Client: What chemical problem does this site pose?

Consultant: The target, an ACT domain-containing protein from Methylococcales, offers a helix that mixes greasy and polar side chains, next to a strand with exposed backbone hydrogen-bonding groups. A binder has to cover the greasy parts while finding partners for the polar groups it takes away from water.

Client: Here is the target: MRLPIIITASSNDHLLNNIMQFFLTQKVHISNVTLHTASDATATLLLSVHITDIQQLESLLEKALHLTGIINATRKK

And here is the starting binder, a nanobody: QVQLVESGGGLVQPGGSLRLSCAASGSTFPDNGRGWYRQAPGKQRELVAHIYIRDITLYADSVKGRFTISRDNAKNTVYLQMNSLKPEDTAVYYCNEEEFRGSGGVWSYDFETASWGQGTQVTVSS

A model of the two together, with the target as the first chain:
């Protein structure tokens, strides 16, 4: 199933690479990514991810919070 | 419209090297994403390497340190240098292009509506 997620993070030159690499390492397909940068040096990524169940999604979001610079990672509703 | 043509595939022994090329013609832009994917018989297509704006690169764990993606914007061509090839690298290799959209502090890629090449066979066998 495909679900939208939101990641907020400190903006930096490696943010996109680190996040895309994380999902690739987890073998999670991403159908799109949108990046918003704000004047307060934060960034918001909207990603659409392909997962098998909600428990996979919850585990994935918990792991994403441990990436450097990540402030929050949640399902978009 | 963009048209993508892969070349450089072939038969090689384990430990060998190949360089794949993907030439784009038609409407293409330097900021578009370009990637290499592969599909072995009976398996799903998987990402091998990708290059984004500002030459940000991404590699599958199985190929890190062995494969290098690069591009030459003057020729609208991306390359995949494949070293230390293993039998498990045997697959049809496809290149793609994903449209970049950007305005102000917002930009995006859509990976589902990409343009794809026809593929080139890579076979690693003794």
């Amino acid at each position: 199933m495909r679900l939208p997620i939101i990641i907020t993070a400190s903006s930096n030159d490696h943010l996109l690479n680190n996040i895309m690499q994380f999902f690739l390492t987890q073998k999670v397909h991403i159908s799109n990514v949108t990046l918003h940068t704000a004047s307060d040096a934060t960034a918001t990524l909207l990603l659409s991810v392909h997962i098998t169940d909600i428990q996979q999604l919850e585990s994935l979001l918990e792991k994403a919070l441990h990436l450097t610079g990540i402030i929050n990672a949640t399902r978009k509703k | 419209q963009v048209q993508l043509v892969e070349s450089g595939g072939g038969l090689v022994q384990p430990g060998g090297s190949l360089r794949l090329s993907c030439a784009a013609s038609g409407s293409t832009f330097p900021d578009n994403g370009r990637g290499w994917y592969r599909q072995a018989p009976g398996k799903q297509r998987e990402l091998v390497a990708h290059i984004y704006i500002r030459d940000i690169t991404l590699y599958a764990d199985s190929v890190k340190g062995r494969f290098t993606i690069s591009r030459d914007n003057a020729k609208n061509t991306v390359y995949l240098q494949m070293n230390s090839l293993k039998p498990e690298d045997t697959a049809v290799y496809y290149c793609n292009e994903e449209e970049f959209r950007g305005s102000g502090g917002v930009w995006s890629y859509d990976f589902e509506t990409a343009s794809w090449g026809q593929g080139t066979q890579v076979t690693v066998s003794s």

How do they meet?

Consultant: Every structure and every effect on binding here is a computed judgment from a model, and none is measured. Numbering runs sequentially along each chain, without an antibody scheme. The binder's CDR2 lies against the helix around target N17, M20, Q21 and L24, while its CDR3 pairs with the strand from target S31 to T37.

Client: Binder S103, in CDR3, has no steady contact with the target. Does the nanobody attach better after S103R?

Consultant: No, it is predicted to attach about as before. The arginine finds no lasting partner either, which probably explains the indifference, although binder Y52 now rests against target L16. The starting design remains the running best.

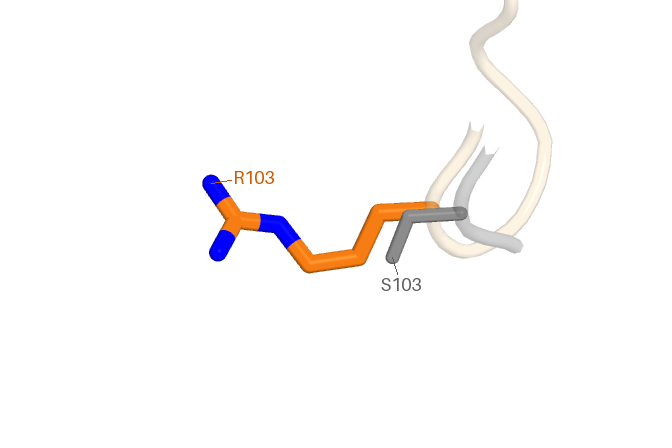
S103R, with no target residue near enough to draw; in these close-ups the old side chain is gray, the new one orange and target residues blue. Throughout, dashed lines are the polar contacts of just the one model drawn; the text follows the consensus of the predictions, so the two can differ.

Client: Binder Y52, in CDR2, only grazes target M20. What happens to binding with Y52F?

Consultant: Predicted binding increases, and this variant becomes the running best. F52 sits against target L16. Removing the hydroxyl plausibly makes the ring a better neighbor for that greasy part of the helix.

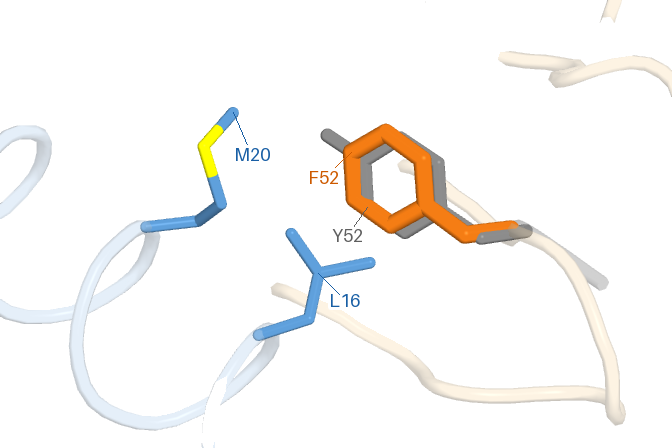
Y52F with target L16 and M20.

Client: Binder L58, also in CDR2, lies against target M20, Q21 and L24. Does L58D weaken the hold?

Consultant: Yes, the predicted hold is greatly reduced, and the model cannot place the binder reliably. Burying a carboxylate against methionine and leucine would be costly, which is the likely reason. L58 stays.

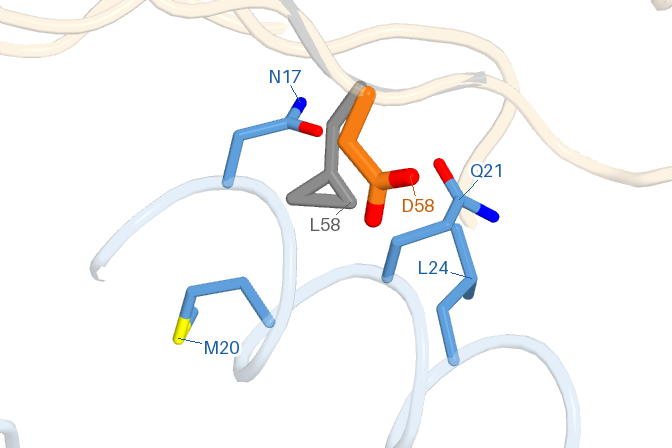
L58D laid onto the earlier design's pose, with target N17, M20, Q21 and L24.

Client: In CDR3, Y109 pairs its backbone with target V33, leans on that residue and hydrogen-bonds to N32. Binder E112 forms a salt bridge with target R2, touches S31 and hydrogen-bonds to H50. Does Y109I+E112W attach better?

Consultant: No, it is predicted to attach far less well, with no dependable arrangement of the complex. Losing the aromatic ring or the charge pair could each be responsible, and this variant cannot separate them. Neither edit is kept.

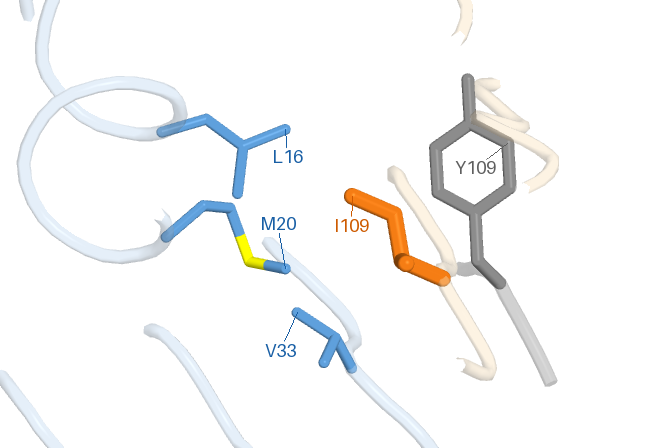
Y109I with target L16, M20 and V33.

Client: What happens to binding if L58, on target M20, Q21 and L24, is changed by L58F?

Consultant: Predicted binding decreases sharply, and the binder's placement becomes uncertain, so leucine stays. Phenylalanine is hydrophobic too, which suggests that shape matters here: a broad, rigid ring may not fit where a branched chain does.

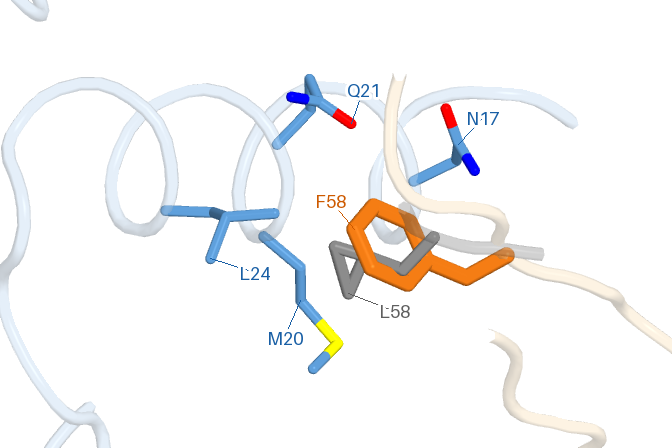
L58F with target N17, M20, Q21 and L24.

Client: Does E112P, replacing the glutamate that meets target R2, S31 and H50, reduce the hold?

Consultant: Yes, the modelled hold is much weaker, with no trustworthy pose, and the edit is dropped. Proline removes the charge and also constrains the backbone, and either could matter.

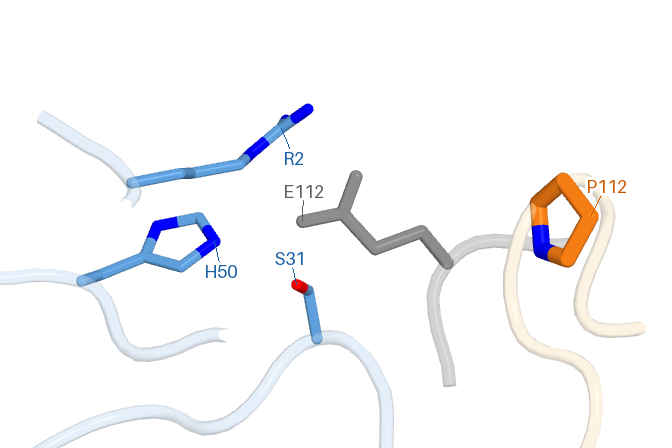
E112P laid onto the earlier design's pose, with target R2, S31 and H50.

Client: Binder I56, in CDR2, touches target L16 and N17 in the running best. Does I56L make it attach better?

Consultant: No, the prediction is about as before, so I56 stays. The leucine merely brushes target D13. Since giving up the isoleucine's contacts costs so little, they probably contribute only modestly.

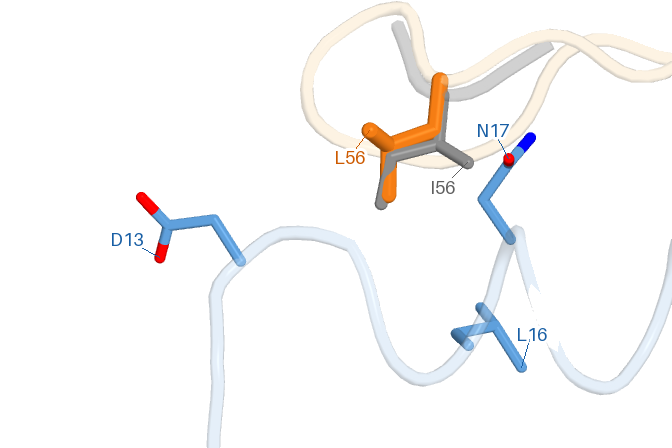
I56L with target D13, L16 and N17.

Client: Binder G105, in CDR3, hydrogen-bonds to target T37 through its backbone. What does G105M do to binding?

Consultant: Predicted binding stays put, and the edit is not kept. M105 preserves the backbone pairing and lays its side chain against target T37 and A38, while binder I56 loses touch with target L16. There seems to be room for a long side chain, though this one brings no net benefit.

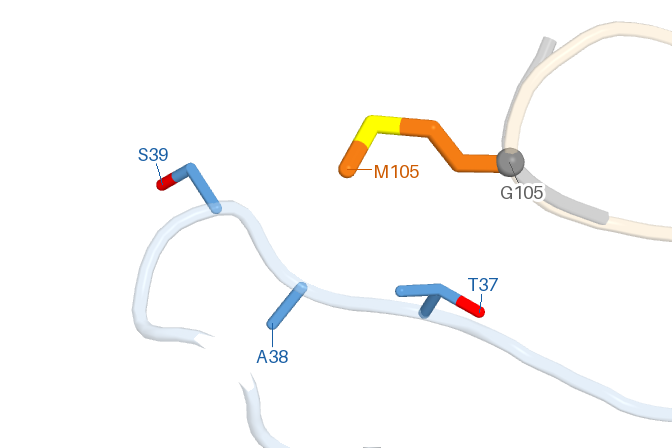
G105M with target T37, A38 and S39.

Client: Does E112A, at that same glutamate beside target R2, S31 and H50, loosen the hold?

Consultant: Yes, the predicted hold is greatly reduced, and no convincing complex emerges. Alanine adds neither bulk nor proline's rigidity, so the simplest explanation for all the losses at 112 is the missing carboxylate, with its salt bridge and hydrogen bond. E112 stays.

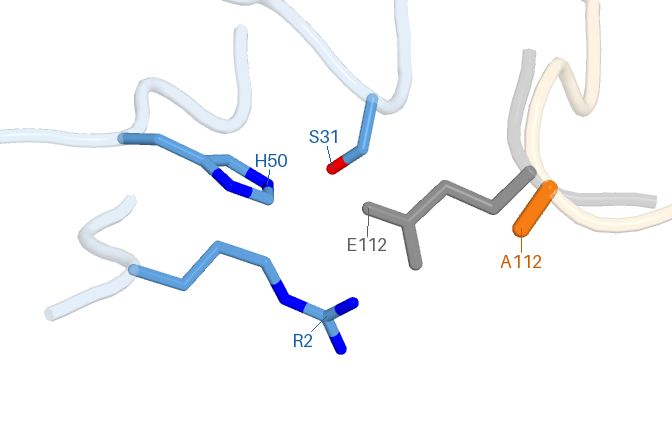
E112A with target R2, S31 and H50.

Client: Does the binder attach better with L58S in place of the leucine covering target M20, Q21 and L24?

Consultant: No, it is predicted to attach less well, though the drop is smaller than with aspartate or phenylalanine. Serine only skims target N17, M20 and Q21. Binder F111 gains contact with target N32, but I56 leaves target L16 and Y109 no longer leans on target V33. A small side chain probably fits but leaves the greasy patch poorly covered, so L58 stays.

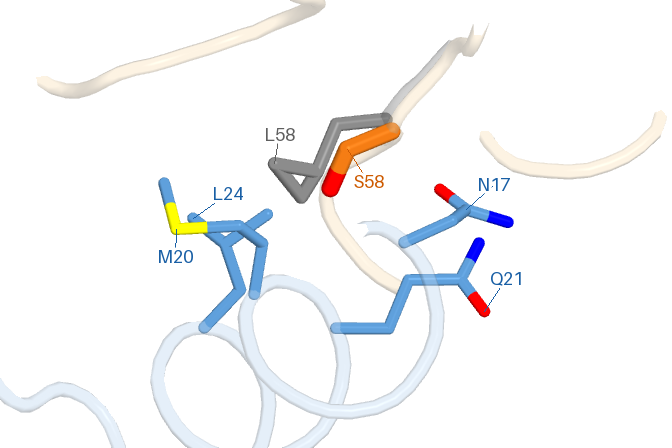
L58S with target N17, M20, Q21 and L24.

Client: Binder S108, in CDR3, rests on target T34. What happens to binding with L58R+S108N, which also replaces that helix-facing leucine?

Consultant: Predicted binding falls steeply, leaving the pose unresolved, and neither edit is kept. A charged group at 58 would fit the earlier pattern, but the effect of S108N alone is unknown.

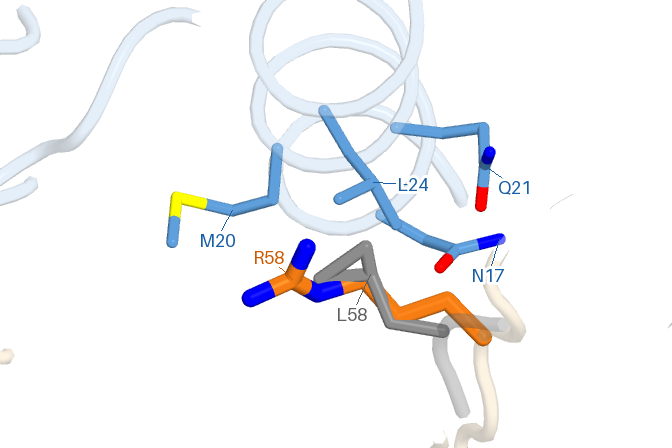
L58R with target N17, M20, Q21 and L24.

Client: Next to L58 on the helix, binder Y59 hydrogen-bonds to target Q21 through its backbone. Does L58H+Y59F reduce the hold?

Consultant: Yes, the computed hold is far weaker, with no reliable placement, and both edits are dropped. Phenylalanine could still make that backbone bond, so I suspect the polar ring at 58, although the pair doesn't prove it.

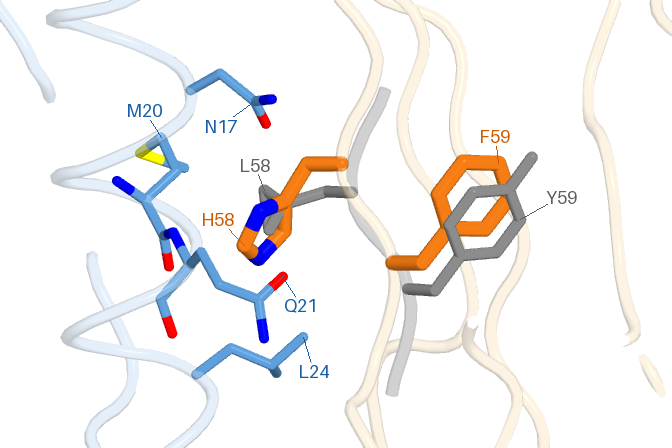
L58H+Y59F with target N17, M20, Q21 and L24.

Client: Binder F52 touches target L16. So does W107 in CDR3, which also lies on target L35 and pairs with its backbone. Does F52W+W107Q attach better?

Consultant: No, it is predicted to attach about as before, and the running best is unchanged. W52 spreads over target L16, N17 and M20 and hydrogen-bonds to N17. Q107 keeps its contacts with target L35 but misses L16. Elsewhere, binder L58 reaches target N17 and Y109 reaches L16, while I56 leaves L16 and hydrogen bonds to T37 and N32 are lost. Gains may offset losses, or both edits may simply be tolerated.

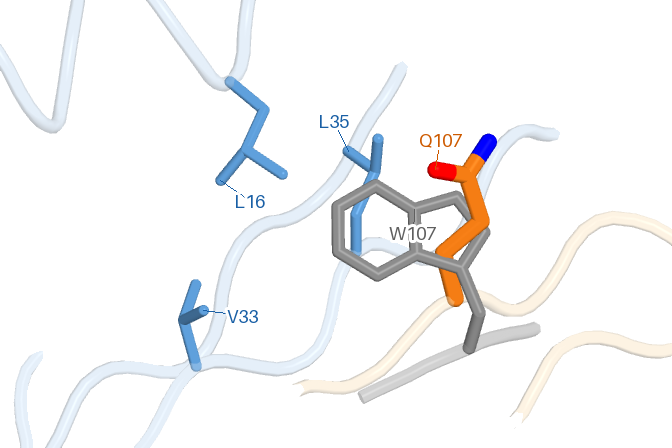
W107Q with target L16, V33 and L35.

Client: Binder F111, in CDR3, nestles among target M20, I30, S31 and V33 and pairs with the S31 backbone. What happens to binding with F111V?

Consultant: Predicted binding decreases heavily, and the model settles on no clear pose. The ring spans the space between helix and strand, and valine is probably too short to fill it. F111 stays.

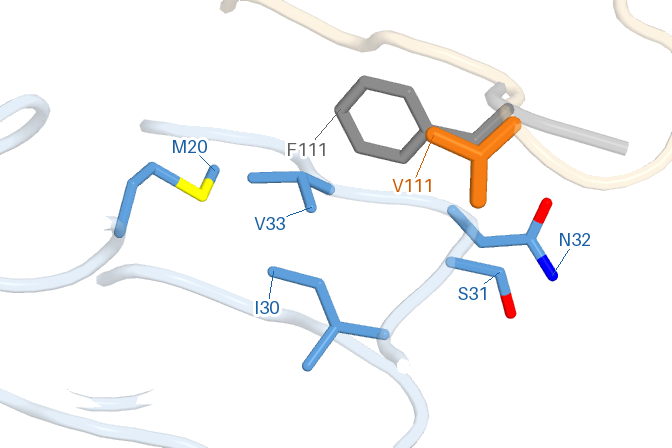
F111V with target M20, I30, S31, N32 and V33.

Client: With L58 on target M20, Q21 and L24, and G105 bonded to target T37, does L58I+G105R reduce the hold?

Consultant: No, the predicted hold becomes firmer, and this is the new running best. I58 covers the same residues as leucine. R105 keeps the backbone pairing and lies against target T37, and binder F52 now reaches target M20 too. Isoleucine retains the size and greasiness that position 58 seems to need, but neither edit is tested alone, so the credit belongs to the pair.

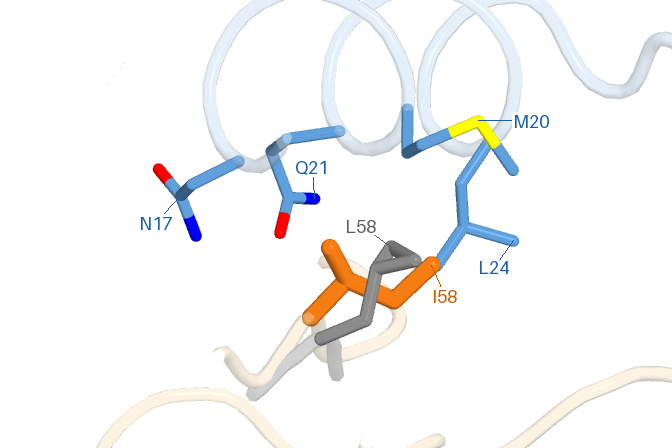
L58I with target N17, M20, Q21 and L24.

Client: Binder I56 sits against target L16 and N17. Does I56R make the nanobody attach better?

Consultant: Yes, it is predicted to attach better, and this variant becomes the running best. R56 hydrogen-bonds to the backbone of target D13 and lies along H14 and N17. The salt bridge that appears with D13 comes from a neighbor, binder R54. Binder I58 also gains target N17 and Y109 gains L16, while the hydrogen bonds from T57 to target N17 and from Y109 to target N32 go. A long hydrogen-bond donor probably suits this polar rim better than isoleucine or leucine.

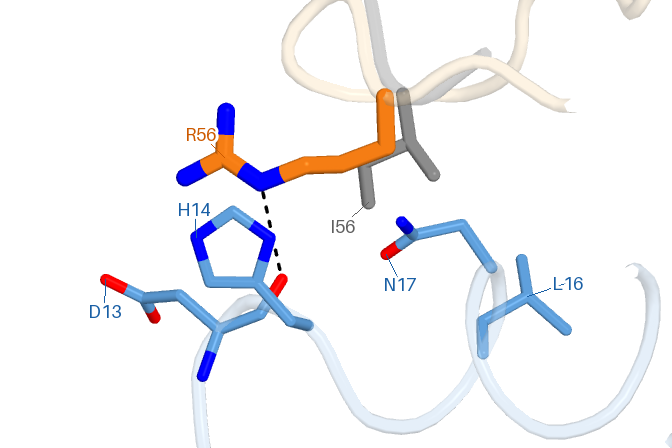
I56R with target D13, H14, L16 and N17.

Client: Binder I58 now covers target N17, M20, Q21 and L24, and F111 touches target M20 and the stretch from I30 to V33. What does I58P+F111L do to binding?

Consultant: Predicted binding drops a long way, without a credible pose, and neither edit is kept. Proline may distort the backbone at 58, and leucine may underfill the ring's space at 111. Either could be enough.

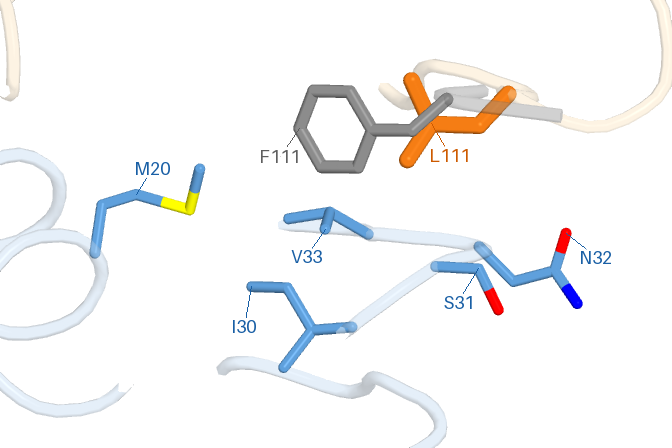
F111L with target M20, I30, S31, N32 and V33.

Client: Binder Y109 touches target L16 and V33 and pairs with the V33 backbone, close to where F111 wedges between helix and strand. Does Y109H+F111G reduce the hold?

Consultant: Yes, the predicted hold is greatly reduced, and the binder's position is again uncertain, so both edits are dropped. Deleting the ring at 111 could explain it, given the valine result, which leaves histidine at 109 unjudged.

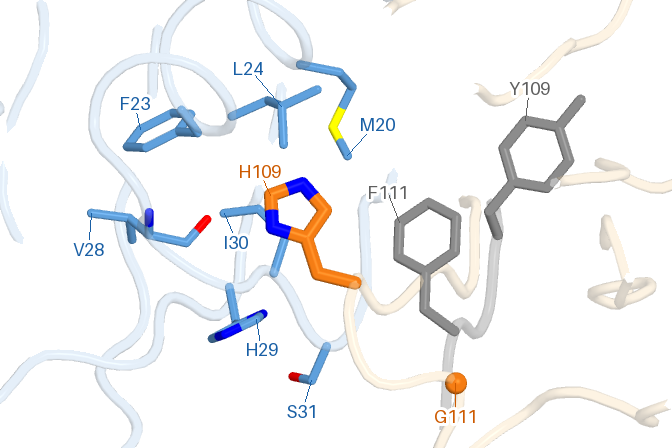
Y109H+F111G laid onto the earlier design's pose, with target M20, F23, L24, V28, H29, I30 and S31.

Client: Which design is best overall?

Consultant: The one carrying Y52F+I56R+L58I+G105R. It is predicted to bind far better than the start, and its modelled interface is confident.

Its sequence is: QVQLVESGGGLVQPGGSLRLSCAASGSTFPDNGRGWYRQAPGKQRELVAHIFIRDRTIYADSVKGRFTISRDNAKNTVYLQMNSLKPEDTAVYYCNEEEFRGSGRVWSYDFETASWGQGTQVTVSS

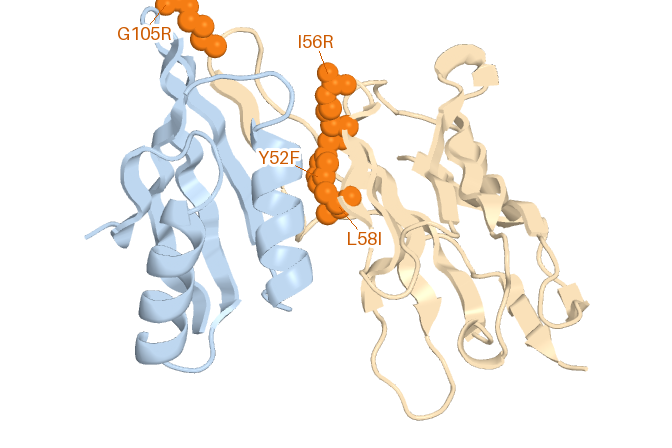
The whole final complex, with the target pale blue, the binder pale orange and side chains that differ from the start as orange spheres.

Client: What does this target want from a binder?

Consultant: The predictions favor a CDR3 that pairs its backbone with target S31, V33, L35 and T37, with phenylalanine at binder 111 between helix and strand and glutamate at 112 facing target R2. On the helix, they favor leucine or isoleucine at binder 58 over target M20 and L24, phenylalanine at 52 against L16, and arginine at 56 reaching toward D13. Binder 103 and 105 accept long side chains, and 107 accepts glutamine, at least alongside W52. Tyrosine is the cautious choice at 109, which changes only in company with other edits.

They argue against charged, aromatic or very small residues at 58, a smaller side chain at 111, and loss of the negative charge at 112.